The target is a hemerythrin-like domain-containing protein from Rhodospirillaceae.

Target sequence: MERLHWKQWFEVGHDTIDFEHKVFFSLIHKLQNLVEEVHDKDAALRVLEEIYKYADFHFTSEENVMIEAGYEGLDRHRRLHQNLLALLRQNIDDMEAGAIAGPEVVTFMFWWFVEHTVAEDLAIATHVKTRMLRQFFEDAHPKRARPNLDGVA

Starting binder sequence: MRRFHLSPSLENDMEELYDINQRINSLADSGDTSDEAEEEFDEAQAEFSRLRARVKISIREERQ

The two are predicted to dock like this:
Amino acid sequence: MERLHWKQWFEVGHDTIDFEHKVFFSLIHKLQNLVEEVHDKDAALRVLEEIYKYADFHFTSEENVMIEAGYEGLDRHRRLHQNLLALLRQNIDDMEAGAIAGPEVVTFMFWWFVEHTVAEDLAIATHVKTRMLRQFFEDAHPKRARPNLDGVA
Amino acid sequence: MRRFHLSPSLENDMEELYDINQRINSLADSGDTSDEAEEEFDEAQAEFSRLRARVKISIREERQ
Repeated sequence: MERLHWKQWFEVGHDTIDFEHKVFFSLIHKLQNLVEEVHDKDAALRVLEEIYKYADFHFTSEENVMIEAGYEGLDRHRRLHQNLLALLRQNIDDMEAGAIAGPEVVTFMFWWFVEHTVAEDLAIATHVKTRMLRQFFEDAHPKRARPNLDGVA
Repeated sequence: MRRFHLSPSLENDMEELYDINQRINSLADSGDTSDEAEEEFDEAQAEFSRLRARVKISIREERQ
């Protein structure tokens, strides 16, 4: 069995998001073990429900970070989050019905995690730091007018 | 085939993104508000944006 491994570069640099991502990844790892080593479909389906509920919580937590930081991509991220929750529900139902195999769900969750975490959530963490740094520079040089710097929100 | 394999090129790009983010974090943690720090920050932001755009494309291509 090819096992999932946490990589340091999965960290986005925001304490709350990184903690929640590690929990989410550990649940995916638990799912993999139940599906591919233990072969306990009922336990795997229960862990998938945990993943669904944790994803829902985690997405609310991320969206709150975006709101507090004034992140301009909030609406897009909400849509991505709702799309995952819908896909996850579909995968749970399909697995329960025998329409897809458990390893397919594990593979789906890994690639979703990589794509969303590194490509999307990394921008949130960077935006939070960017706003803080811009404020530091403005406070240090208040008489220097600075144009709005587009392209990194 | 390996189910969770990221190509070496994609892994290198993702590690570079992480490194750029760590550079931005170090600037934030330093408290350095000099013009030189601001120039480094502007450069890091530009590189982050370019590399992130490339990584997003690469992930979608490898996922398929």

All structures, and the effect of every substitution, are computed predictions rather than measurements.

The first candidate carries L6->M/S49->V. The binder's loop residue L6 rests against target W9 and W111, while S49, in helix 2, grazes target V152. The candidate is predicted to match the starting design, which remains the reference, the best design so far. M6 additionally reaches target F110 and V114, and V49 has no lasting contact. The wider hydrophobic coverage apparently adds little.

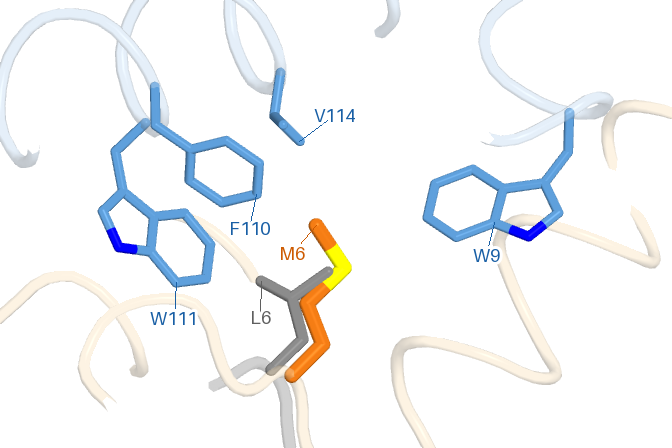
L6->M beside target W9, F110, W111 and V114, with the old side chain gray, the new one orange and target residues blue. Only one of the repeated predictions is pictured each time, with dashes for its possible hydrogen bonds; only those that persist from model to model count as bonds in the text.

In E15->S/N21->S, both in helix 1, the original E15 lies against target W9 and N21 hydrogen-bonds to the backbone of target V12. The pair is predicted to disfavor binding. S15 still meets W9, but S21 loses the backbone bond, and binder Y18 loses its bond to target Q8. Serine may be too short, though neither substitution can be blamed alone.

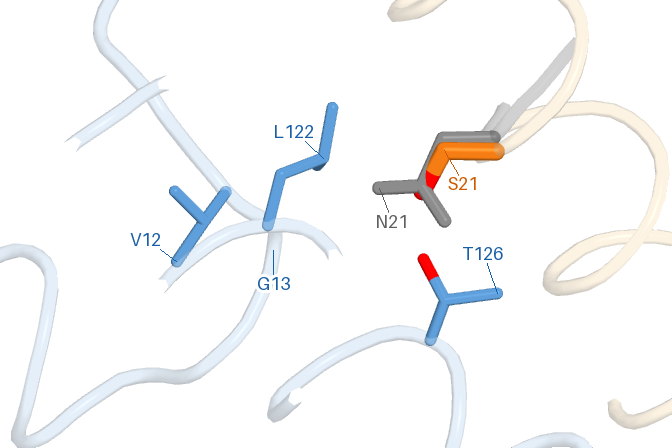
N21->S near target V12, G13, L122 and T126.

E38->S/R60->E alters two charges in helix 2. Binder E38 contacts target F137 and forms salt bridges with R144 and R146; binder R60 pairs with target E115. For binding, the change is expected to be harmful. S38 retains the F137 contact, but the bridges from both positions vanish, suggesting that charge pairing matters at one or both.

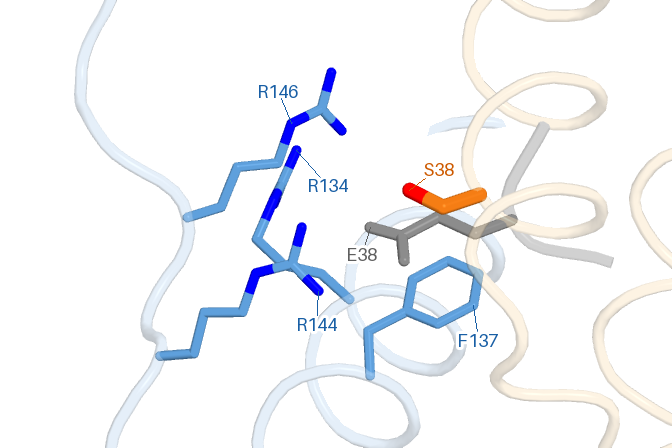
E38->S with target R134, F137, R144 and R146.

Y18->Q replaces a helix 1 tyrosine that lies against target Q8 and W9 and hydrogen-bonds to Q8. Its computed standing is level with the reference. Q18 keeps the W9 contact and bonds to the backbone of target E11, perhaps offsetting losses that include binder N21's bond to target V12.

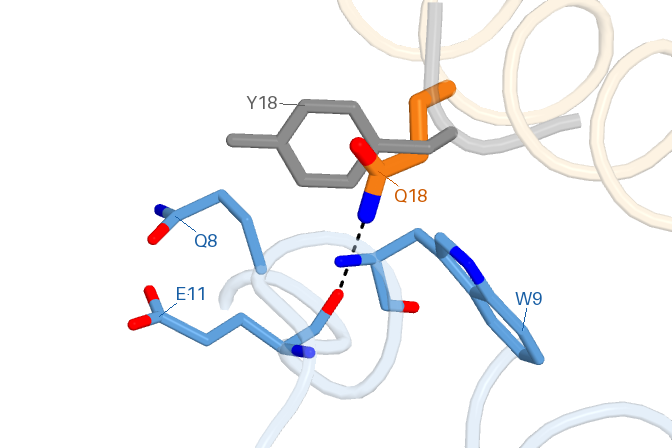
Y18->Q beside target Q8, W9 and E11.

N25->W/S49->I changes two marginal residues: N25 in helix 1 brushes target G13 and K129, and S49 brushes target V152. The modelled influence on binding is neutral. W25 settles against G13 and K129, I49 finds no steady partner, and binder E38 loses its bridge to target R146. Extra bulk here seems to bring no net benefit.

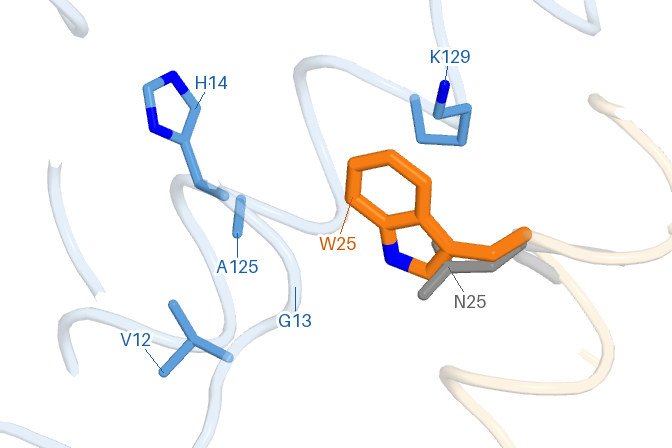
N25->W among target V12, G13, H14, A125 and K129.

K56->M/E62->N acts late in helix 2, where K56 touches target A119 close to the like-charged R76, and E62 skims target W111. The predicted effect on binding is harmful. Yet M56 removes the charge opposition and contacts target E115, V118 and A119, while N62 rests on W111. These contacts do not explain the decline.

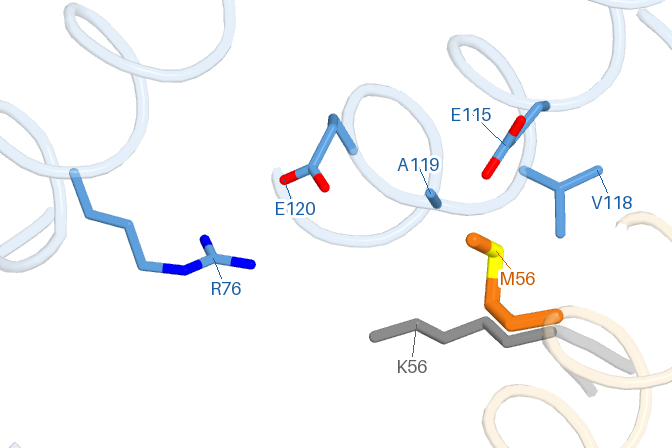
K56->M with target R76, E115, V118, A119 and E120.

F41->Y adds a hydroxyl to a helix 2 ring seated among target T130, L133, R134 and F137. The candidate is predicted to equal the reference. Y41 keeps these neighbors and hydrogen-bonds to T130, while binder Q45 loses its bond to R134. The preserved ring probably matters more than the hydroxyl.

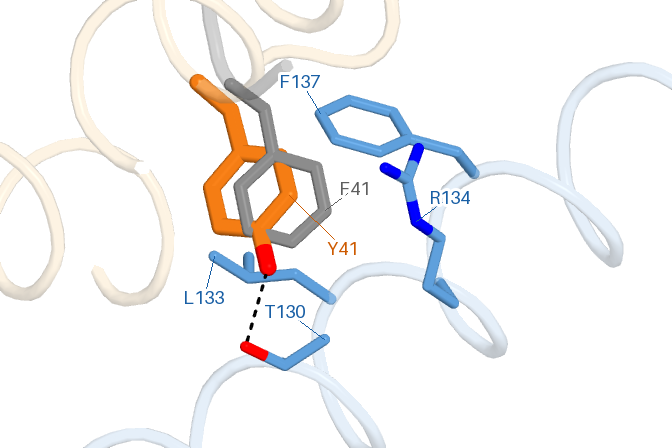
F41->Y among target T130, L133, R134 and F137.

S49->D puts a negative charge where the binder's serine only grazes target V152. It is expected to neither favor nor disfavor binding. Like valine and isoleucine before it, aspartate makes no persistent contact, so this position appears to lie outside the working interface.

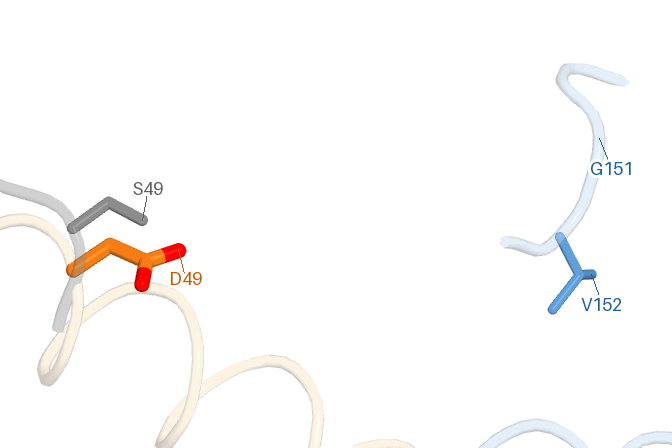
S49->D near target G151 and V152.

Y18->M removes the binder ring that meets target Q8 and W9, along with its hydrogen bond to Q8. For predicted binding, this is inconsequential. M18 touches only Q8, while binder R2 and N25 gain contacts with target E2 and K129, respectively. As with glutamine, the result suggests that the ring is dispensable.

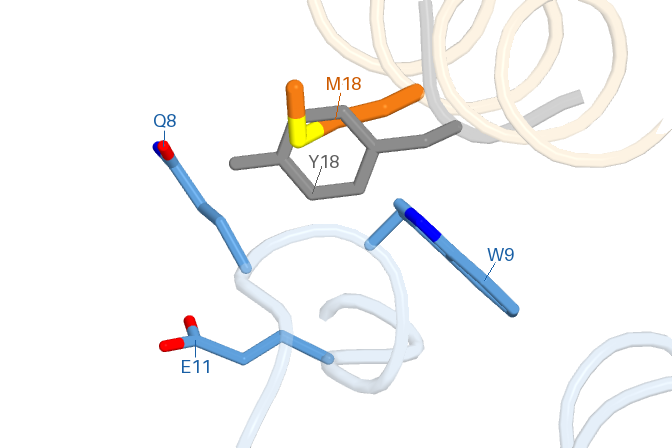
Y18->M beside target Q8, W9 and E11.

T33->P/Q45->L changes T33, in the loop between the helices, which contacts target F136 and A140, and Q45, in helix 2, which hydrogen-bonds to target R134. The candidate is predicted to outperform the reference and replaces it, so both substitutions carry forward. P33 stays against F136 and gains a backbone hydrogen bond to target H141. L45 scarcely meets the target, and binder N25 now bonds to target K129. Proline may hold the loop in a favorable shape, or leucine may stabilize its helix; their shares cannot be separated.

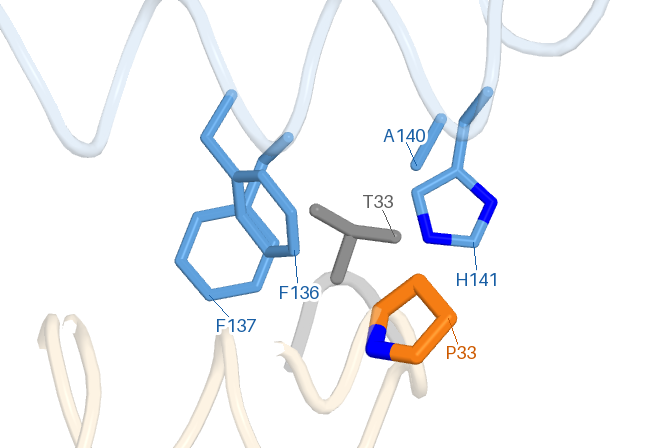
T33->P with target F136, F137, A140 and H141.

N21->L replaces an asparagine that, in the new reference, only skims target V12, L122 and T126. Its computed influence on binding is neutral. L21 fits against V12 and L122, so nonpolar contact seems an acceptable alternative to the amide, without being an improvement.

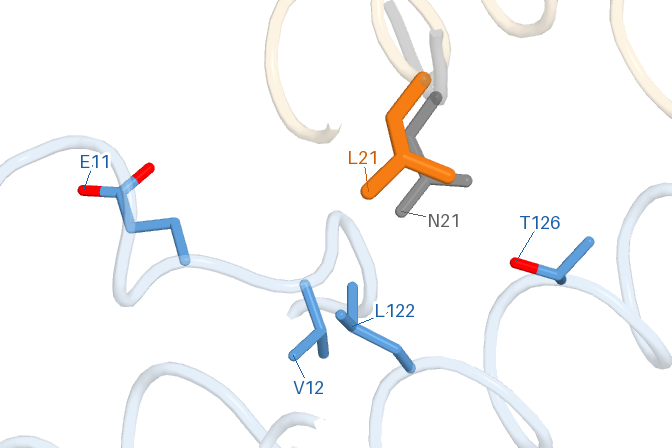
N21->L near target E11, V12, L122 and T126.

P33->V exchanges the loop proline, which rests on target F136 and bonds through its backbone to target H141. For binding, it is predicted to make little difference, and proline stays. V33 keeps both interactions and adds target F137 and A140, implying that the backbone bond does not require proline's ring.

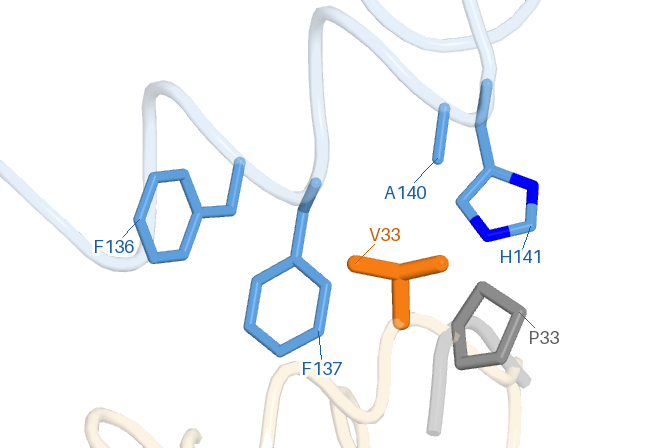
P33->V with target F136, F137, A140 and H141.

R2->K alters a residue near the binder's N terminus that has no stable target contact. The candidate's modelled standing matches the reference. K2 touches target E2, and binder D35 gains a hydrogen bond to target H141, but neither appears to add much.

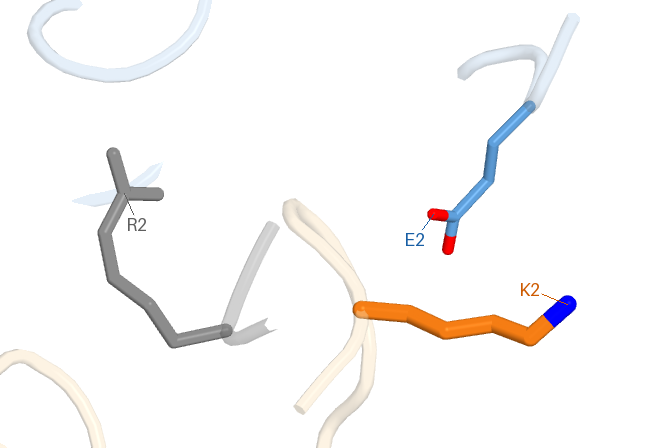
R2->K beside target E2, with the old binder laid onto the new pose.

G31->P/F41->M changes a loop glycine that brushes target F136 and the ring seated among target T130, L133, R134 and F137. Together they have a neutral predicted influence on binding. P31 lies against F136, while M41 loses T130 but keeps the other neighbors. Gains and losses elsewhere may balance, including a new salt bridge from binder E11 to target K7 and a broken bond from binder N25 to target K129.

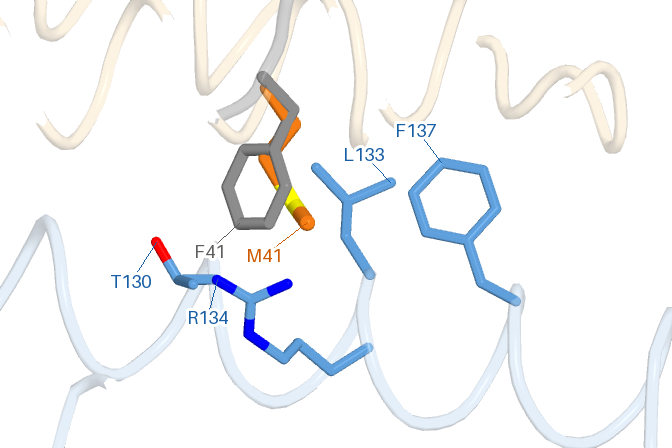
F41->M, in the paired substitution, among target T130, L133, R134 and F137.

F41->M alone removes the same ring from target T130, L133, R134 and F137. For binding, it is predicted to be harmful. M41 retains only L133, and binder D35 loses its salt bridge to target R144. A flexible chain probably covers this broad patch less well than a ring, and P31 seems to have compensated in the previous candidate.

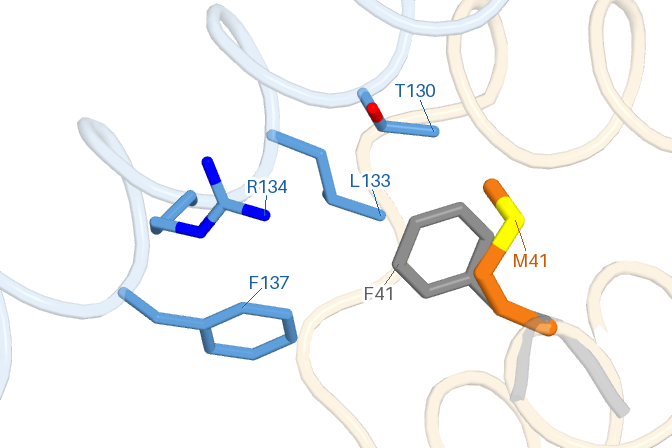
F41->M alone among target T130, L133, R134 and F137.

M14->G removes a helix 1 side chain that contacts target W9, F10 and V114. The candidate is predicted to surpass the reference and takes its place. G14 hardly reaches W9, but binder L10 now lies against that tryptophan, and binder L6 gains target K7 and F10. Although glycine usually destabilizes helices, the vacated space may let neighboring residues fit the target better.

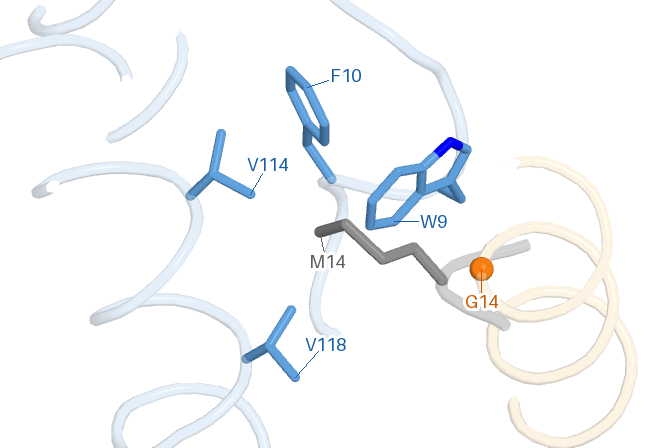
M14->G near target W9, F10, V114 and V118.

The best design overall carries M14->G/T33->P/Q45->L. It is predicted to be far better than the starting binder, and its interface is modelled with confidence.

Final binder sequence: MRRFHLSPSLENDGEELYDINQRINSLADSGDPSDEAEEEFDEALAEFSRLRARVKISIREERQ

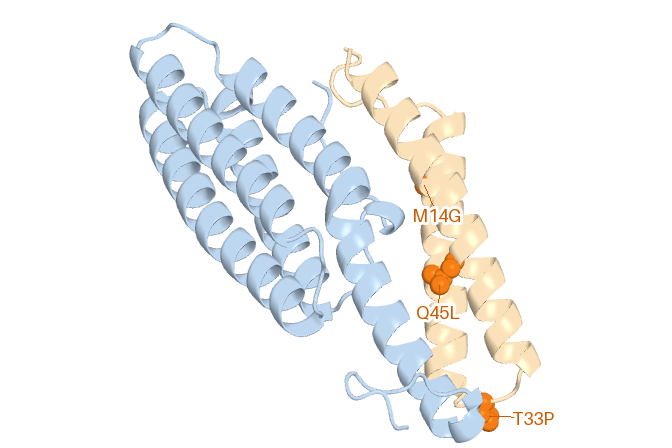
The final complex, with the target pale blue, the binder pale orange and the side chains that differ from the start as orange spheres.

The predictions favor a binder that covers the target's nonpolar patches and pairs with the charges beside them. Binder position 41 is best served by an aromatic ring, phenylalanine or tyrosine, against target T130, L133, R134 and F137. Nearby, the binder's acidic D35 and E38 meet target R144, and its D42 meets target R134. Further along, hydrophobic F48, V55 and I59 cover the target stretch from W111 to T126, and basic R60 and R63 pair with target E115. At the binder's N terminus, R3 bridges to target E36 and F4 lies against target L4, V106 and F110. Many of these roles rest on modelled contacts alone, since the residues were never varied.

The predictions also favor glycine over methionine at binder position 14, beside target W9, and proline or valine at 33, against target F136, with leucine present at 45. Binder positions 2, 18 and 49 tolerate the alternatives tried. The predictions disfavor methionine at 41 on its own, serines at both 15 and 21, the joint loss of the salt bridges at 38 and 60, and K56->M/E62->N. Added contacts alone are a poor guide to stronger predicted binding against this target.